# Designing a minibinder for a Spirosoma lipoprotein-sorting protein

The target is an outer membrane lipoprotein-sorting protein from Spirosoma, or possibly one domain of it.

Target sequence: MLLLFSAPVLGQTFTVTQIDSIVHRIDSTKGLRNAVVDGYLKRKGNKKLKGGFSDTFWLTPTDNHLVKVERGEALNHYAVRAYYFYNDTLIFVKTSIYESQLARNRISEGEYYFYADVLLKKREKGEQAIKSEVFIKQSQEYLVDAKSIFNL

Its binding site combines strands with a helix, and our binder is a 64-residue miniprotein. However plausible they look, all structures and binding effects here are computed, not measured.

Starting binder: MLYVRSISIYPSKNGKDIIITVEFVRDKDEDIEEVYIVSFEFDKKDYKKIEELLAKFLKKRRKE

The two are predicted to dock like this:
């Protein structure tokens, strides 16, 4: 297992292949703690909701490090965004936008690779709603949010 | 970023546990709120844990 990663000598950067391996390991690891947190978006002073969302957080079982967050967000379209973390930093984002929560035909998707808050590579199909720098900000918010919500 | 807007405390359906429901709020834009609804469940005997959680979240209220 340790030899499956070609870690950079001198700790410079991760490659796309190394990030893919970490993401796969996170998605295949059994025993991660997870929690689902529901929420909504609304305009201030308006009783009508703008939309709803659900965040799933995955944490390591022994030291409670955040390794993944997946948001499902229902507005005009249904968006799923998965954020992956290594050593408290964002390494990968995967997005899918579906026409609606009921009509699950995918209308766009994206994959984004990061190291040290710098975009290394992206792959996109269809129109994207969010620029990559927004993912960095959102990931930083999730790291803080996890501590606030889960008393970490 | 997140502040606590409300804390609700009520017994569970079977009466053995205490449920604490918290609204955490983030101002996304000038007029948009992102609101998280989080529920915690405690044995009624765990008053010390409940007290510690409430104290932490009361410190996170928006000061007005």

The target's strands contribute Val37 through Arg43, along with Lys50, Phe53, Asp55, Phe57 and Arg71. Its helix contributes Glu141, Tyr142, Val144, Asp145, Ser148 and Ile149, while Lys44, Asn151 and Leu152 lie in loops. The binder's third strand pairs, backbone to backbone, with target Asp38, Tyr40 and Lys42.

Each mutant makes one swap in the parent sequence, meaning the best binder design so far.

## 1. Tyr36Lys

Of the starting sequence and the Tyr36Lys mutant, the better predicted binder is the mutant. On the binder's third strand, tyrosine rests against target Val37, Phe53 and Ile149 and hydrogen-bonds to Asp55 and Arg71. Lysine keeps the Val37 and Phe53 contacts and forms salt bridges to target Asp55 and Asp145. Pairing with these acids probably outweighs the lost contacts and the nearby positive charge of Arg71. This mutant becomes the parent sequence.

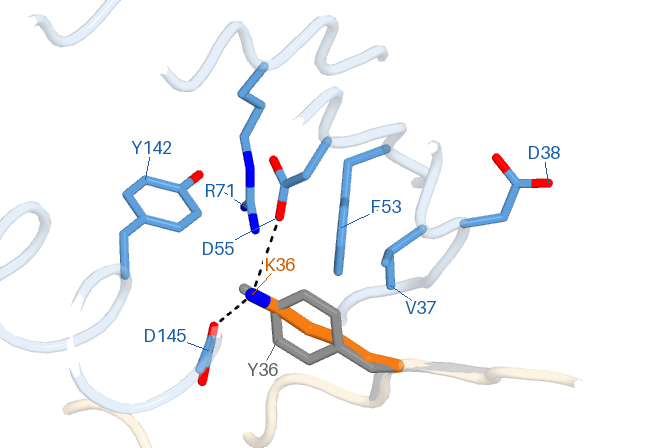
Tyr36Lys, with the old side chain gray, the new one orange and target residues blue, including Val37, Phe53, Asp55, Arg71 and Asp145. Only one of the repeated predictions is pictured each time, with dashes for its possible hydrogen bonds; the discussion ignores those that don't recur across predictions.

## 2. Arg26Asn

Relative to the parent sequence, Arg26Asn is predicted to be highly detrimental to binding. From the binder's second strand, arginine lies against target Glu141, hydrogen-bonds to its backbone and forms a salt bridge with Asp145. Asparagine only grazes Glu141, and seems to lack the reach and charge that suit this acidic helix. The swap is dropped.

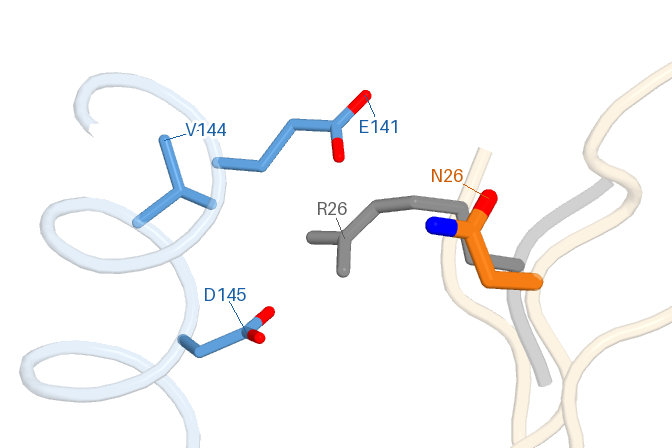
Arg26Asn beside target Glu141, Val144 and Asp145.

## 3. Asp27Glu

The Asp27Glu mutant is expected to bind about as tightly as the parent sequence. This second-strand aspartate sits against target Lys44 and pairs with its charge. The longer glutamate gives up the packing but preserves the salt bridge, which may be why little changes. Asp27 stays.

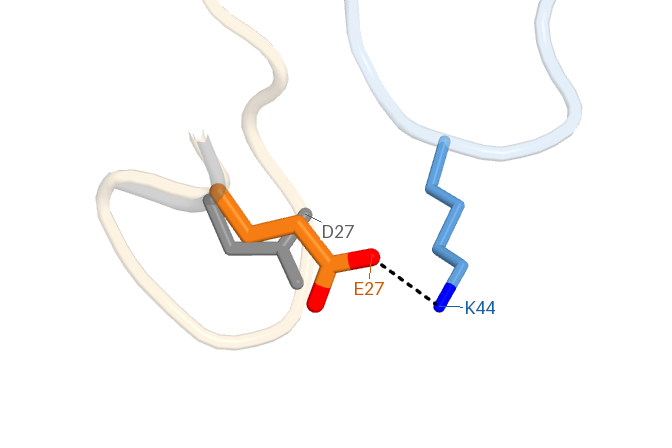
Asp27Glu next to target Lys44.

## 4. Phe40Tyr

Consider Phe40Tyr, which is predicted to improve binding. Phenylalanine on the binder's third strand only brushes target Ile149. Tyrosine hydrogen-bonds to that residue's backbone and settles against target Leu152, so its added hydroxyl plausibly anchors a loosely engaged ring.

Elsewhere, binder Ile37, Phe57 and Lys60 gain contacts with target Tyr40, Leu152 and Ser148, respectively, while binder Glu23 loses its hydrogen bond to target Tyr40. The parent sequence now carries Tyr36Lys+Phe40Tyr.

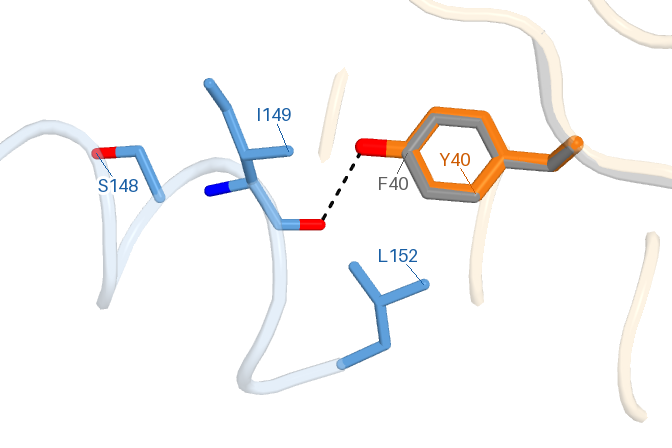
Phe40Tyr with target Ser148, Ile149 and Leu152.

## 5. Phe24Trp

Between the parent sequence and the Phe24Trp mutant, neither is the clearly better predicted binder. The second-strand phenylalanine leans on target Ile149, and the larger tryptophan also reaches Ser148. Binder Leu2 gains contact with target Val144, but binder Lys60 loses its hydrogen bond to Ser148. These changes may cancel, and Phe24 stays.

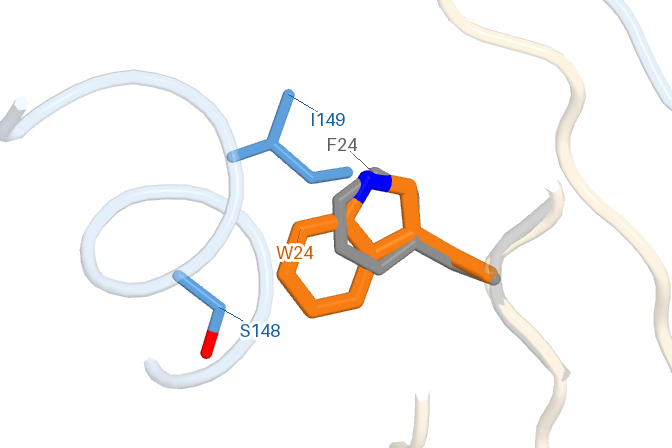
Phe24Trp near target Ser148 and Ile149.

## 6. Asp27Asn

Asp27Asn is computed to be neutral for binding relative to the parent sequence. A hydrogen bond to target Lys44 replaces aspartate's salt bridge and packing. This suggests that a similarly sized polar group can serve here without a negative charge. The swap is not carried forward.

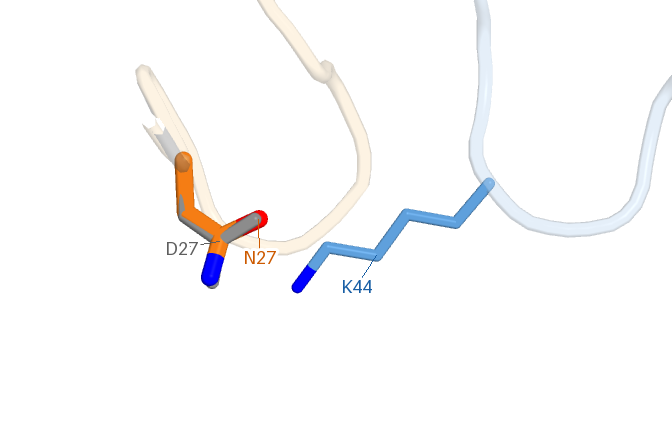
Asp27Asn beside target Lys44.

## 7. Lys56Tyr

The Lys56Tyr mutant has about the same modelled affinity as the parent sequence. Lysine, on the binder's helix, hydrogen-bonds to the backbone of target Asn151. Tyrosine instead bonds to the backbone of target Ser148 and lies against Leu152, while binder Lys60 loses its bond to Ser148. The trade appears even, and Lys56 remains.

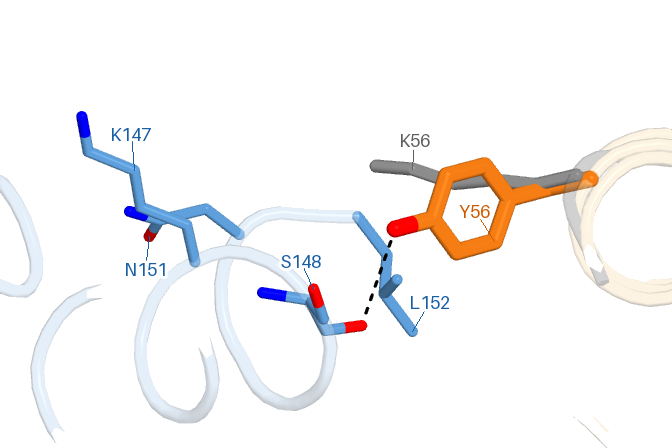
Lys56Tyr among target Lys147, Ser148, Asn151 and Leu152.

## 8. Arg26Asn

Consider Arg26Asn again, now in the parent sequence containing Phe40Tyr, where it greatly worsens predicted binding. As before, the salt bridge to target Asp145 and the backbone hydrogen bond to Glu141 vanish, leaving only a glancing contact with Glu141. The binder's new tyrosine apparently cannot compensate, so Arg26 stays.

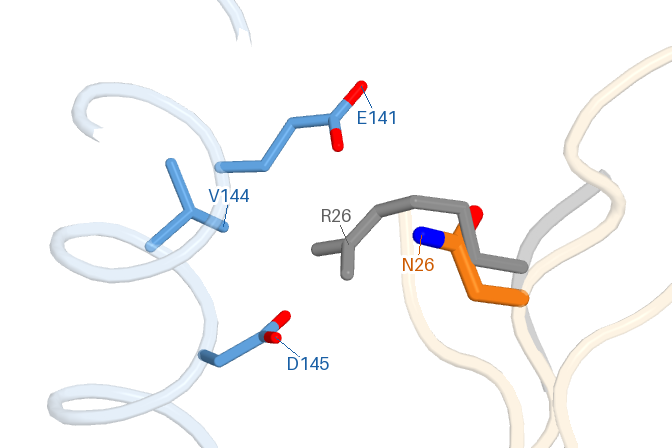
Arg26Asn with target Glu141, Val144 and Asp145.

## 9. Glu34Trp

Of the parent sequence and the Glu34Trp mutant, the parent is by far the better predicted binder. The third-strand glutamate fits against target Leu41 and Phe53 and forms a salt bridge with Arg71, despite lying near the acidic Glu141 and Asp145. The mutant cannot be placed reliably on the target, so its contacts are unknown. Excess bulk, lost charge pairing or both could be responsible. Glu34 is retained.

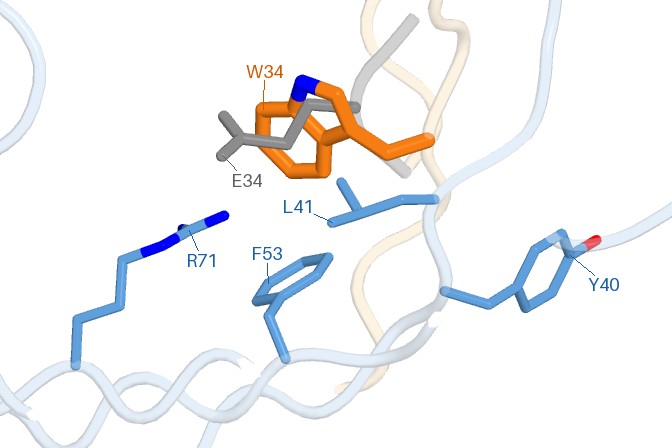
Glu34Trp with target Tyr40, Leu41, Phe53 and Arg71.

## 10. Lys56Arg

Compared with the parent sequence, Lys56Arg is expected to be neutral for binding. Arginine keeps the positive charge but loses the hydrogen bond to the backbone of target Asn151, merely skimming that residue and Leu152. The bond therefore seems to contribute little. The parent sequence is unchanged.

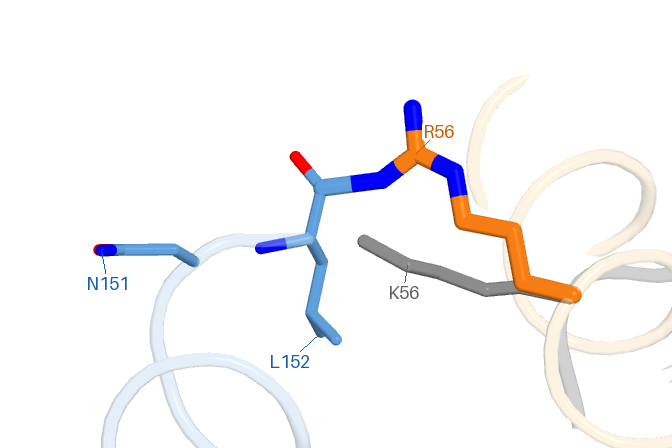
Lys56Arg near target Asn151 and Leu152.

## 11. Leu53Ile

The Leu53Ile mutant is predicted to hold the target about as tightly as the parent sequence does. At this position on the binder's helix, both side chains nestle against target Leu152. The hydrophobic contact seems indifferent to where the side chain branches, and Leu53 stays.

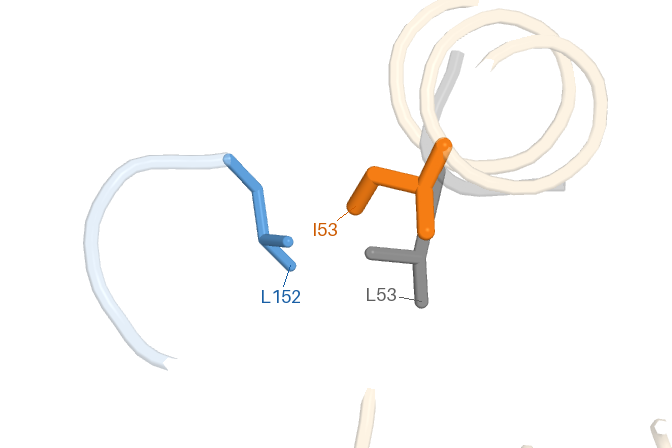
Leu53Ile beside target Leu152.

## 12. Asp27Tyr

Now take Asp27Tyr, which sharply weakens computed binding. Aspartate pairs with target Lys44, but the mutant yields no dependable bound arrangement in which to examine tyrosine's contacts. Since uncharged asparagine is tolerated here, the bulky ring is a likelier cause than the loss of charge. The swap is discarded.

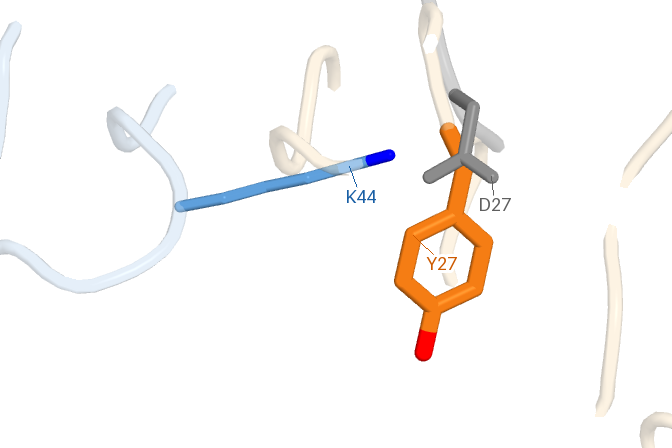
Asp27Tyr near target Lys44, with the mutant laid onto the parent sequence's pose.

## 13. Phe57Met

Of the parent sequence and the Phe57Met mutant, neither comes out ahead in predicted binding. Phenylalanine on the binder's helix rests on target Leu152, whereas flexible methionine scarcely reaches Leu152 or Ser148. Binder Lys60 loses its hydrogen bond to Ser148, and binder Glu23 regains one to target Tyr40. The ring appears dispensable, though the parent sequence keeps it.

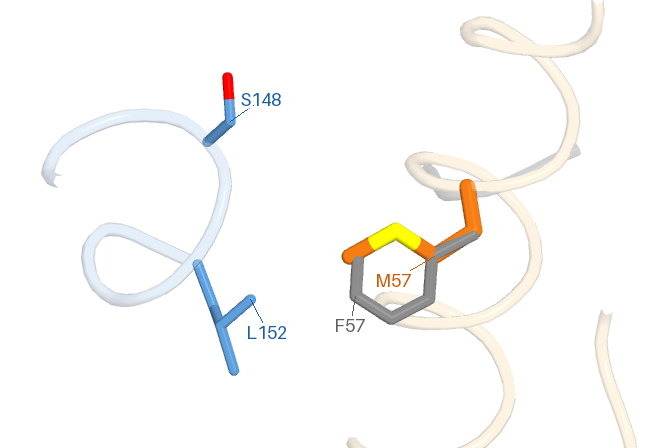
Phe57Met with target Ser148 and Leu152.

## 14. Phe57Leu

Phe57Leu is modelled as neutral for binding relative to the parent sequence. Leucine loses the packing against target Leu152 and makes no lasting contact of its own. Binder Lys60 now rests against target Ser148 instead of hydrogen-bonding to it. Together with the methionine mutant, this suggests that binder position 57 adds little at the interface. Phe57 stays.

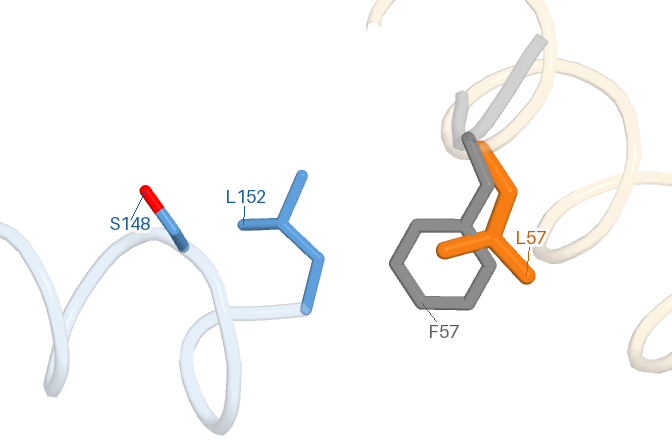
Phe57Leu near target Ser148 and Leu152.

## 15. Leu2Glu

The Leu2Glu mutant is predicted to bind far less tightly than the parent sequence. Leucine, in the binder's N-terminal loop, lies against target Asp145, and glutamate puts a negative charge beside that acid. Binder Phe24 also loses contact with target Ile149, and binder Arg26 loses its hydrogen bond to target Glu141. Repulsion plausibly loosens the fit along the target's helix, and the swap is dropped.

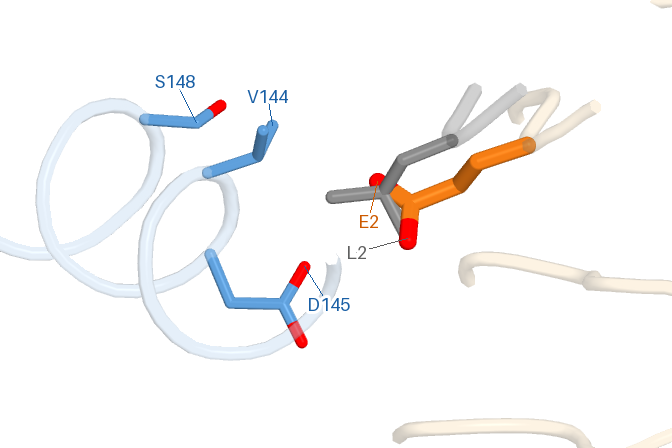
Leu2Glu beside target Val144, Asp145 and Ser148.

## 16. Arg26Met

Consider Arg26Met, which is expected to worsen binding. Methionine still lies against target Glu141 but makes neither the hydrogen bond to its backbone nor the salt bridge to Asp145. Binder Leu2 and Ile37 also lose packing contacts. The penalty is smaller than with asparagine, suggesting that arginine's long chain and charged tip both contribute. Arg26 is kept.

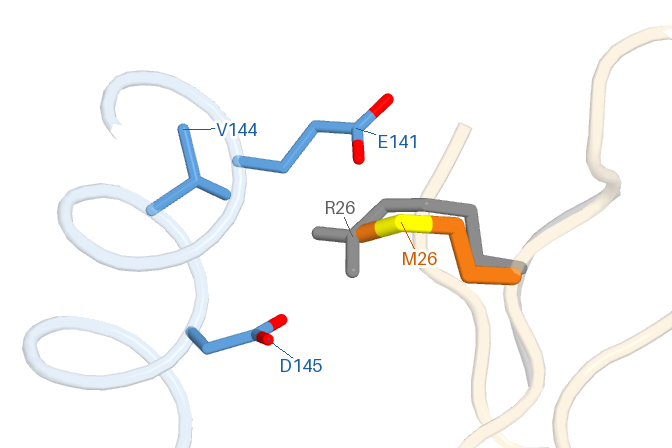
Arg26Met near target Glu141, Val144 and Asp145.

## 17. Asp31Thr

Between the parent sequence and the Asp31Thr mutant, the binding prediction favors neither. In this binder loop, threonine loses aspartate's salt bridge to target Arg43 but keeps the backbone hydrogen bond to Lys44. Binder Lys60 loses its bond to target Ser148, while binder Asp29 and Glu33 gain polar contacts with target Lys44 and Lys42, respectively, perhaps balancing the losses. Asp31 stays.

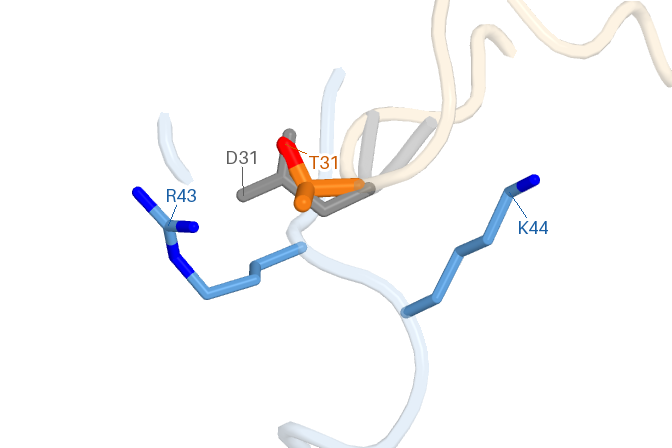
Asp31Thr with target Arg43 and Lys44.

## What this target wants from a binder

The best design is Tyr36Lys+Phe40Tyr. It is predicted to bind far better than the starting sequence, and its interface is modelled with confidence.

Final binder: MLYVRSISIYPSKNGKDIIITVEFVRDKDEDIEEVKIVSYEFDKKDYKKIEELLAKFLKKRRKE

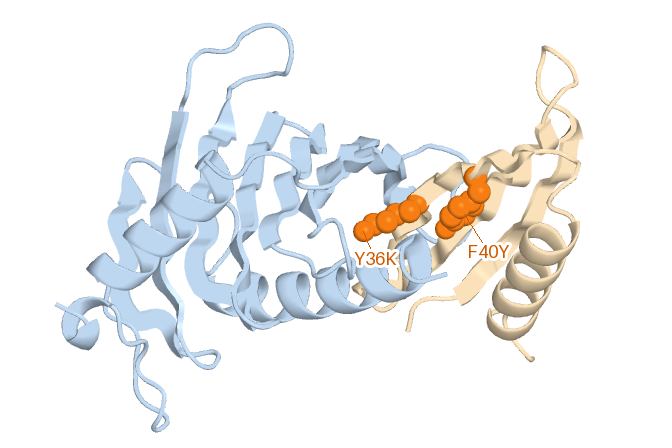
The whole final complex, with the target pale blue, the binder pale orange and the side chains of binder Lys36 and Tyr40 as orange spheres.

The predictions favor a binder strand paired with the target's backbone, supported by side chains that match the local charges. Long, positive side chains suit binder positions 26 and 36, where arginine engages target Glu141 and Asp145, and lysine engages target Asp55 and Asp145. Glutamate at binder position 34 complements target Arg71. At binder position 40, tyrosine offers a ring for target Leu152 and a hydroxyl for the backbone of Ile149.

Binder position 2 fares well with uncharged leucine, and position 27 with a modestly sized polar residue facing target Lys44. Binder positions 24, 31, 53, 56 and 57 tolerate the swaps tried, with no clear predicted gain.

The predictions argue against placing an acid at binder position 2 beside target Asp145, replacing binder Arg26 with a neutral residue, or putting a bulky aromatic ring at binder position 27 or 34.